# A nanobody against an ASCH domain-containing protein from Pyramidobacter

Target sequence: MKALSVRQPYAWFIESGEKEVEYRTWKTDYRGDLLICASTNREPGIVEEFGVEGMKQCPAGVAVCVATLADIQPTEGIWGWILKNPRPVEYFPVKGKLHLFEVDDGLIRFSERRCKTPTELEQEPEFD

Starting nanobody (both chains are numbered sequentially): QVQLVESGGGSVQAGGSLRLSCAASGKWFFFKGVGWFRQAPGKEREGVAALRTGGGSTYYADSVKGRFTVSLDNAKNTVYLQMNSLKPEDTALYYCAALYSEIPNPLNPEFYEYWGQGTQVTVSA

Predicted starting complex, target first:
Amino acid sequence: MKALSVRQPYAWFIESGEKEVEYRTWKTDYRGDLLICASTNREPGIVEEFGVEGMKQCPAGVAVCVATLADIQPTEGIWGWILKNPRPVEYFPVKGKLHLFEVDDGLIRFSERRCKTPTELEQEPEFD
Amino acid sequence: QVQLVESGGGSVQAGGSLRLSCAASGKWFFFKGVGWFRQAPGKEREGVAALRTGGGSTYYADSVKGRFTVSLDNAKNTVYLQMNSLKPEDTALYYCAALYSEIPNPLNPEFYEYWGQGTQVTVSA
Repeated sequence: MKALSVRQPYAWFIESGEKEVEYRTWKTDYRGDLLICASTNREPGIVEEFGVEGMKQCPAGVAVCVATLADIQPTEGIWGWILKNPRPVEYFPVKGKLHLFEVDDGLIRFSERRCKTPTELEQEPEFD
Repeated sequence: QVQLVESGGGSVQAGGSLRLSCAASGKWFFFKGVGWFRQAPGKEREGVAALRTGGGSTYYADSVKGRFTVSLDNAKNTVYLQMNSLKPEDTALYYCAALYSEIPNPLNPEFYEYWGQGTQVTVSA
């Protein structure tokens, strides 16, 4: 399966369905299922903003979901990759590469894991 | 789902000021871009003011430079548009918008994934 590396928490945002467009400076003619792999580096601040429950949604260095690459739209010098129907997979280690790369389909097992969106996770109250 | 809610619109005389607010159901911290857009009747939606959350860089349409200021208050999880020296030409429905990706032009509405319902600003001569 063709695969794409995405930094956390944005791989979680794709898996949960909250992030539907991934912008890249490059495009592909490929359409169909795409394995979303969390890169080894996370953005800072995940625990501070989403707590331990948010960090549990943000593993690094693993495949996290399959999403359908439905289309790529040009927008002012870059390309928006339209991602649909995200389906969680059982985590497995993936050595990511730049651009699209191949992962053996035999490693991919769809998960019954329920993924909460960033919006569904409770934020700290603004007032005490 | 991300929800954005604008407030602070209204009617004002030319030369007056208004401050628009945008509240988000998610955390503004992980949005890469935040912007204010406007649409007057019979016109296309246009970028007014935007910022990049990570670096604090701000962007303004030429028609509003020096009059409008966009800002983010992470503690209140709110984005503001301070509008000073208002003109009748500023009359429009104002939207806040957000996106999760780095982009080359934060004033281009085509990049934005999430939109509020809009708040009306009316400037009388």

All structures and changes in binding described here come from calculation, not experiment.

## CDR1 and the end of CDR3

The first step, F30A in the nanobody's CDR1, is predicted to impair binding severely. In the baseline, the best design so far, the ring lies against target P9, F13, G45, I46, E49 and F50, while the backbone hydrogen-bonds to target Y10. With alanine, no reliable complex emerges, suggesting that this largely hydrophobic, helical patch needs a substantial side chain to cover it.

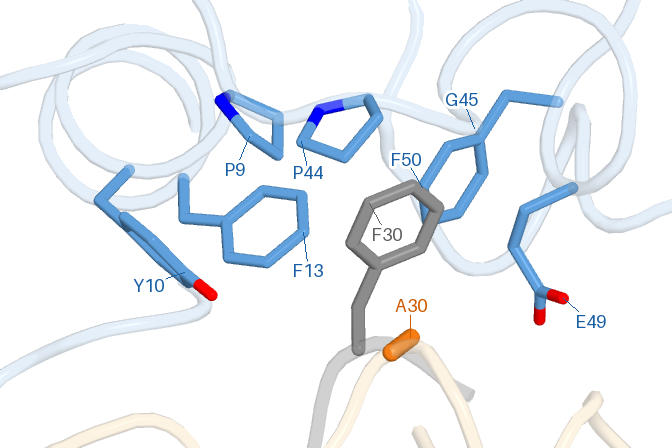
F30A near target P9, Y10, F13 and F50, with the old side chain gray, the new one orange and target residues blue. Throughout, dashed lines are the polar contacts of just the one model drawn; a bond that most other predictions lack is treated as absent in the text.

Next door, F29L leaves predicted affinity essentially unchanged. Phenylalanine touches target E49; leucine also reaches G45 and E48. Binder Q1 and K27 gain hydrogen bonds, while binder Y100 loses contact with target K19. An aromatic ring seems unnecessary here, but the baseline stands.

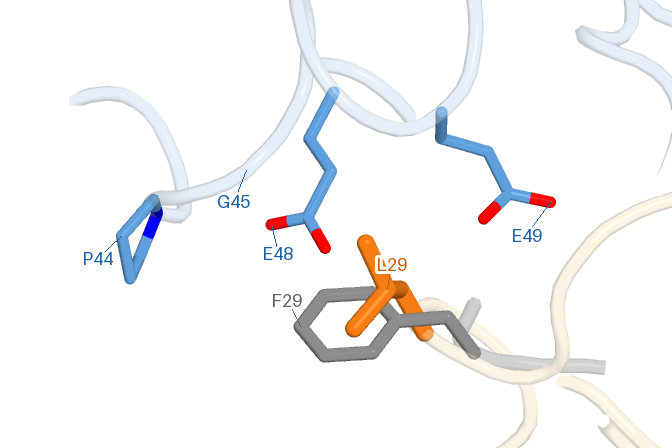
F29L beside target G45, E48 and E49.

Y114A, at the end of CDR3, is strongly disfavored by the calculation. Tyrosine hydrogen-bonds to the backbone of E18 in a target loop. Alanine's methyl group cannot do so, which may explain why the complex becomes uncertain.

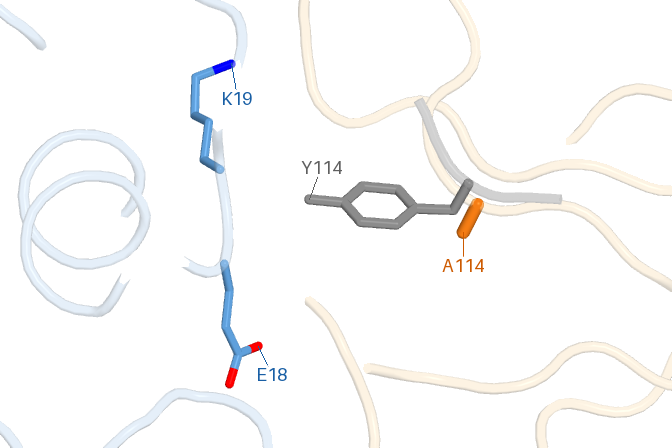
Y114A beside target E18 and K19.

## The body of CDR3 and position 30

Predicted affinity decreases sharply with S101M/P104W/F111K. In the baseline's CDR3, S101 hydrogen-bonds to target K19, P104 rests on target I78, and F111 covers target Y23, T75, E76 and I78. The mutations remove a hydroxyl, add bulk and replace a ring with a charge. No dependable arrangement is found, and their effects cannot be separated.

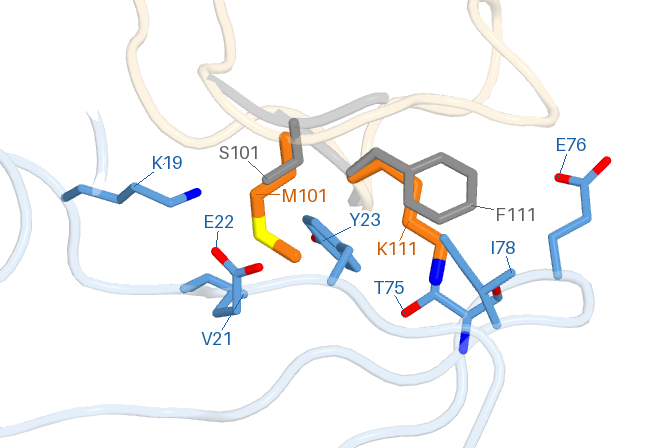
S101M and F111K, laid onto the earlier design's pose, near target K19, Y23, E76 and I78.

F30K/N105Y/N108L is also predicted to impair binding greatly. Both CDR3 asparagines originally hydrogen-bond to target E76, so this step removes those amides and the ring at position 30. Any of these losses could account for the unreliable model.

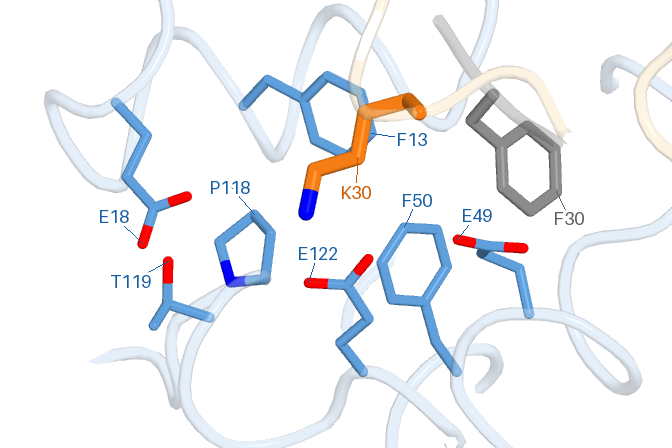
F30K near target F13, E18, E49 and F50.

The calculation strongly disfavors F30R alone, again leaving the nanobody's placement in doubt. Arginine is long and could in principle pair with target E49, but its charged tip is probably a poor substitute for a ring against target P9, F13 and F50.

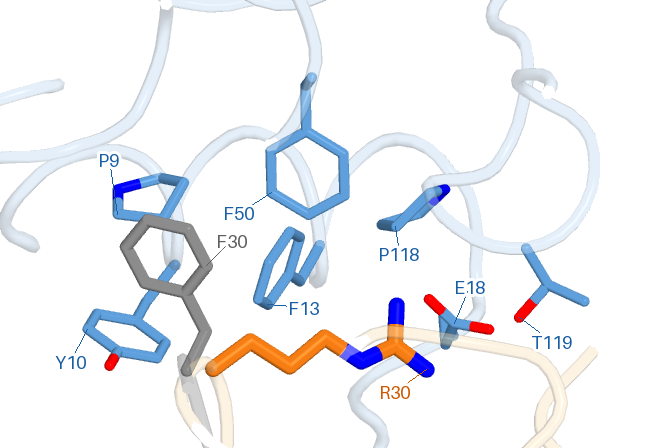
F30R, laid onto the earlier design's pose, near target P9, Y10, F13 and F50.

With F29L/F30W/E110Y, predicted affinity decreases steeply and no trustworthy complex forms. Since F29L was tolerated alone, suspicion falls on the other mutations. Tryptophan may be too large for the patch that F30 occupies, or tyrosine may disturb CDR3 where binder E110 only grazes target Y23 and T75.

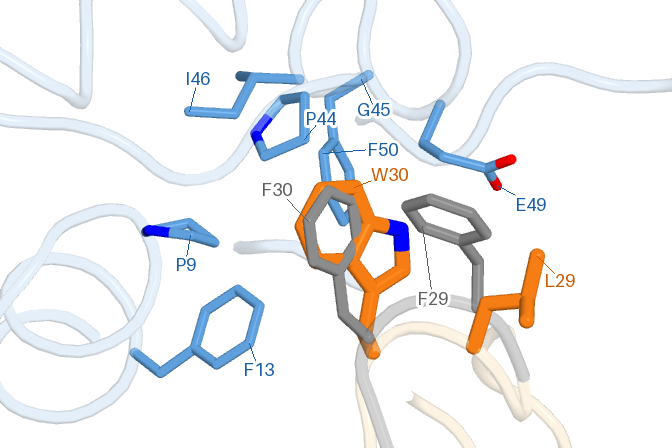
F30W and F29L near target P9, F13, E49 and F50.

## CDR3 at the target's strands and loops

I103L is predicted to impair binding severely. The original isoleucine makes only marginal contact with target Y23 and I78, yet its isomer yields no reliable model. The contacts do not explain this; branching next to the backbone may help shape CDR3.

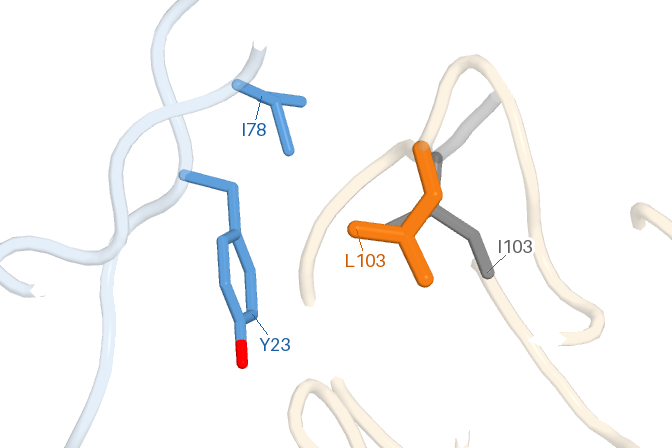
I103L beside target Y23 and I78.

Y114K is predicted to improve binding and becomes the baseline. Lysine preserves tyrosine's hydrogen bond to the backbone of target E18, while also lying against that residue and forming a salt bridge with it. Elsewhere, binder Q1, I103 and N108 gain contacts and binder F29 loses one. Taken with Y114A, this suggests that the position needs reach and a hydrogen-bond donor, with positive charge an advantage.

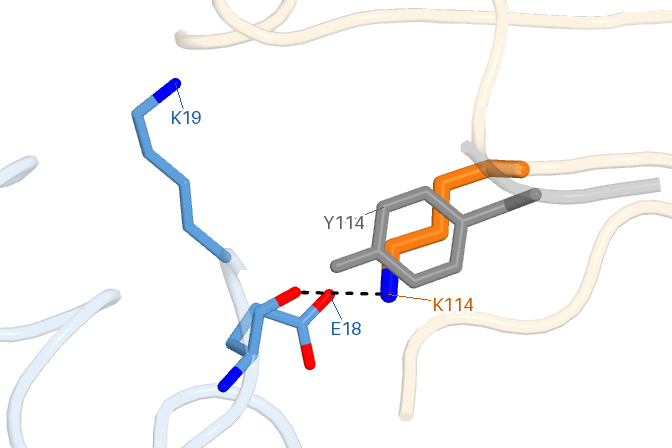
Y114K beside target E18 and K19.

Predicted affinity decreases with N105K, so the mutation is dropped. Lysine replaces asparagine's hydrogen bond to target E76 with a salt bridge, but binder I103 loses contact with target Y23 and I78. The short amide may hold the loop in a better position, so a new charge pair need not be a net gain.

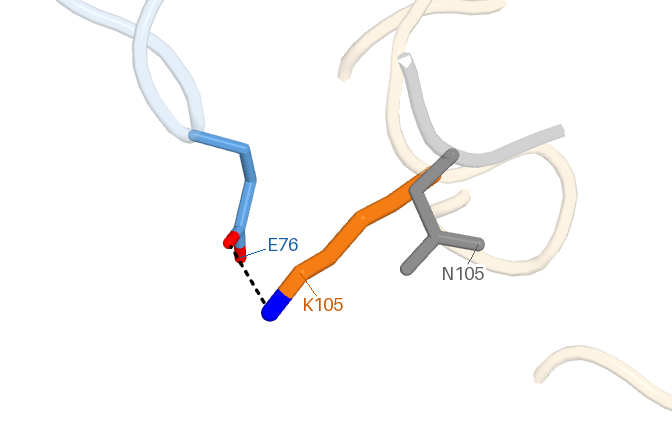
N105K beside target E76.

## The flank of CDR1

The calculation is about indifferent to F29Y. In the current baseline, phenylalanine only brushes target G45 and E49, and tyrosine just skims E49. The added hydroxyl finds no hydrogen-bond partner on the target, and the baseline is retained.

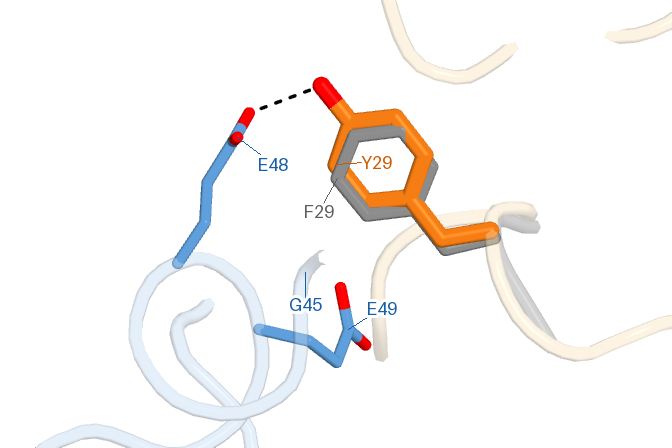
F29Y near target G45, E48 and E49.

G26W likewise has little effect on predicted affinity and is not kept. Glycine scarcely meets target E49 and E122, whereas tryptophan spreads across target F13, E18, F50, P118 and E122. The cost of replacing a flexible glycine may offset the extra contact.

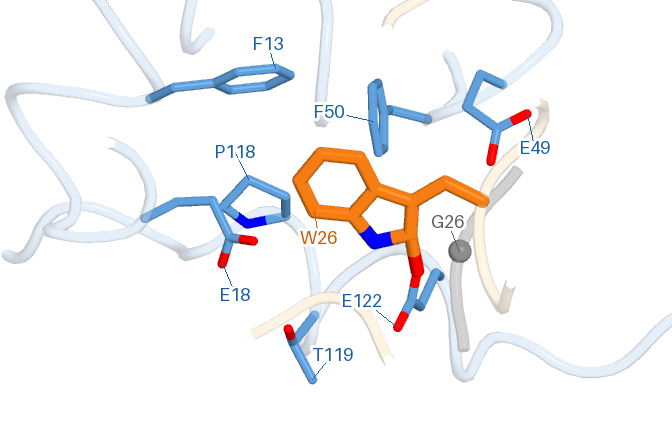
G26W near target F13, E18, F50, P118 and E122.

## Around target K19, Y23 and the helical patch

S101D is favored by the calculation and joins Y114K in the baseline. Serine's hydrogen bond to target K19 becomes a salt bridge, and aspartate adds a hydrogen bond to the backbone of target Y23 while staying in contact with that residue. These gains apparently outweigh the nearby negative charge of target E22.

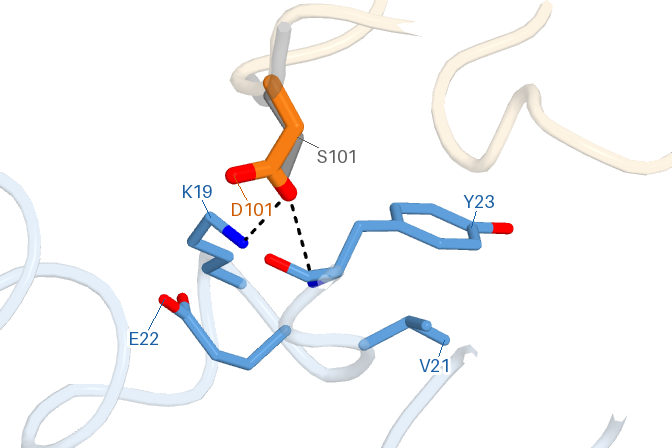
S101D among target K19, E22 and Y23.

Y100F/N105W/F111V is predicted to impair binding and is set aside. In CDR3, F100 keeps tyrosine's contacts with target Y10, F13, E18 and K19 but loses its hydrogen bond to E18. W105 still touches target E76, although neither it nor binder N108 now hydrogen-bonds there. V111 retains target Y23 and T75 but no longer reaches E76 or I78. Each loss is a plausible contributor.

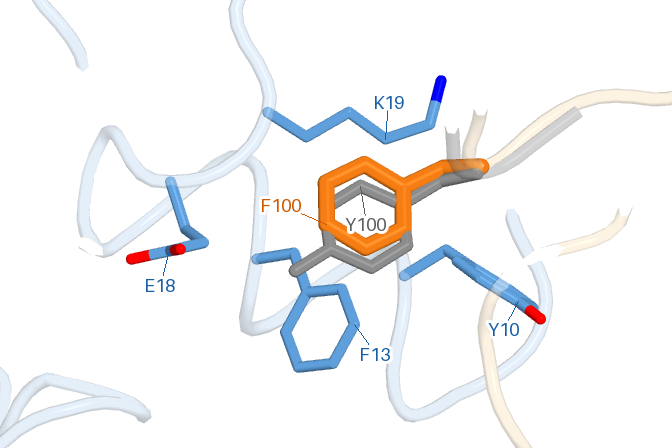
Y100F near target Y10, F13, E18 and K19.

Predicted affinity increases with F29L/I103V/E110D, and all three mutations enter the baseline. L29 touches target E48 as well as E49. V103 gives up target Y23 but keeps I78 and, like isoleucine, branches next to the backbone. D110 makes a backbone hydrogen bond to target Y23, which glutamate hardly contacted. F29L was neutral earlier, hinting at a benefit from CDR3, but no mutation can be credited individually.

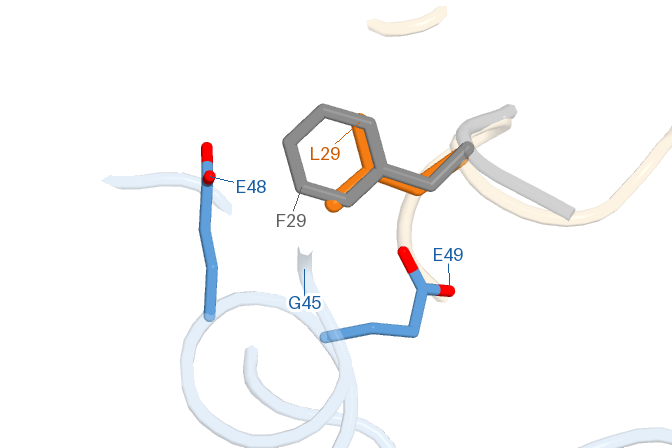
F29L beside target G45, E48 and E49.

The calculation heavily disfavors F30L/P104A/F111S, which gives no credible complex. All three side chains shrink: F30 had covered the target's helical patch, P104 had met target I78, and F111 had spanned the surface from target Y23 to I78. Lost nonpolar contact in both CDRs is a likely cause, perhaps compounded by the loss of proline's rigidity.

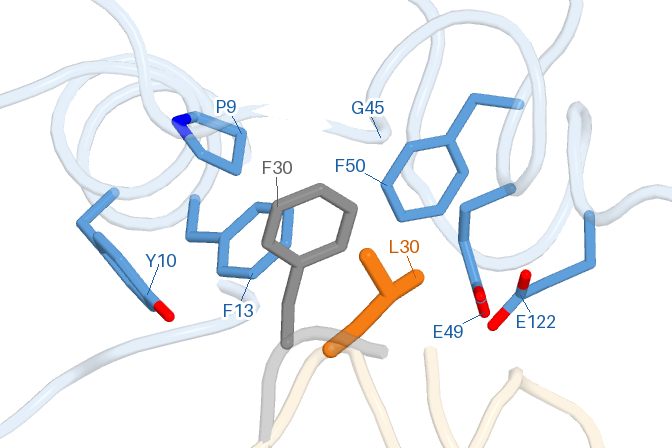
F30L, laid onto the earlier design's pose, near target P9, Y10, F13 and F50.

F30Y/P104L/D110F brings a large decrease in predicted affinity, although contacts can still be traced. Y30 keeps only target F13 and F50 from phenylalanine's broad footprint and loses the backbone hydrogen bond to target Y10. L104 leaves target I78 and only grazes E76. F110 trades the hydrogen bond to target Y23 for contact with Q73 and T75. Contacts gained by binder N108 and E113 evidently do not compensate, and the blame cannot be divided.

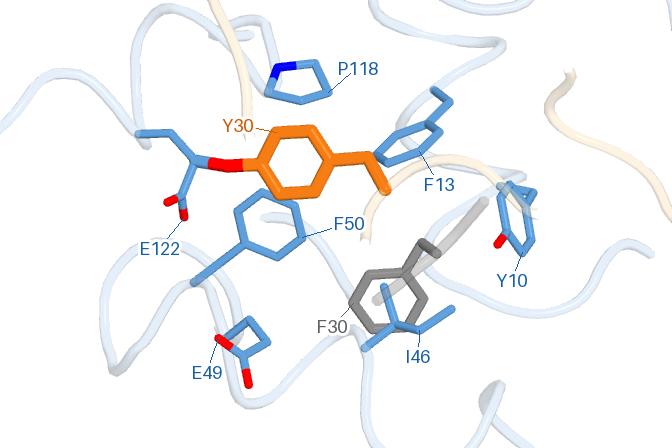
F30Y near target Y10, F13, I46 and F50.

G26F leaves predicted binding about where it was, and the baseline stays. Unlike glycine, the ring settles against target E49, F50, P118 and E122, but binder L29 loses contact with target E48 and E49. As with tryptophan, covering more surface from this position brings no evident benefit.

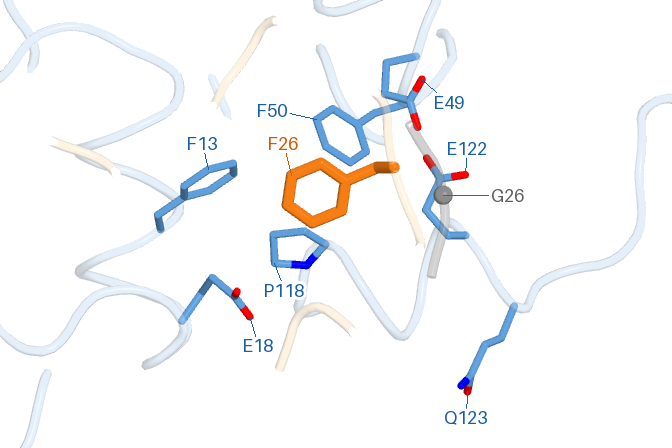
G26F near target E49, F50, P118 and E122.

## The resulting interface

The best design carries F29L/S101D/I103V/E110D/Y114K. Its predicted binding is much better than that of the starting nanobody, and its interface is modelled with confidence.

Final sequence: QVQLVESGGGSVQAGGSLRLSCAASGKWLFFKGVGWFRQAPGKEREGVAALRTGGGSTYYADSVKGRFTVSLDNAKNTVYLQMNSLKPEDTALYYCAALYDEVPNPLNPDFYEKWGQGTQVTVSA

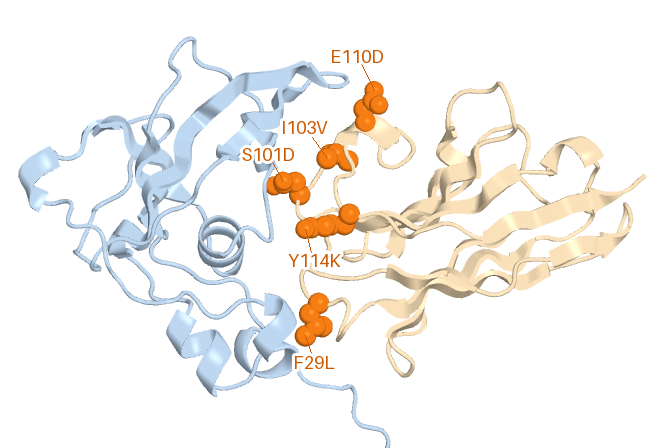
The final complex, with the target pale blue, the binder pale orange and side chains that differ from the start shown as orange spheres.

## What this target wants from a binder

The predictions favor phenylalanine at binder position 30, against the helical patch around target P9, F13 and F50. Alanine and arginine each fare far worse there, as does every combination that replaces the ring. Binder Y100 and F111 provide further aromatic contact, around target Y10 and Y23 respectively, and P104 rests on target I78. These three are worth preserving, although they were changed only in combinations.

The favored charges are specific: lysine at binder position 114 for target E18, and aspartate at 101 for target K19. Target E76 appears better served by the asparagines at binder positions 105 and 108, and lysine at 105 is disfavored despite its salt bridge. Aspartate at 110 and valine at 103 belong to a favored combination.

The calculations argue against leucine at binder position 103 and against trimming 114 to alanine. Positions 26 and 29 tolerate the substitutions tried, but extra bulk there offers no predicted gain.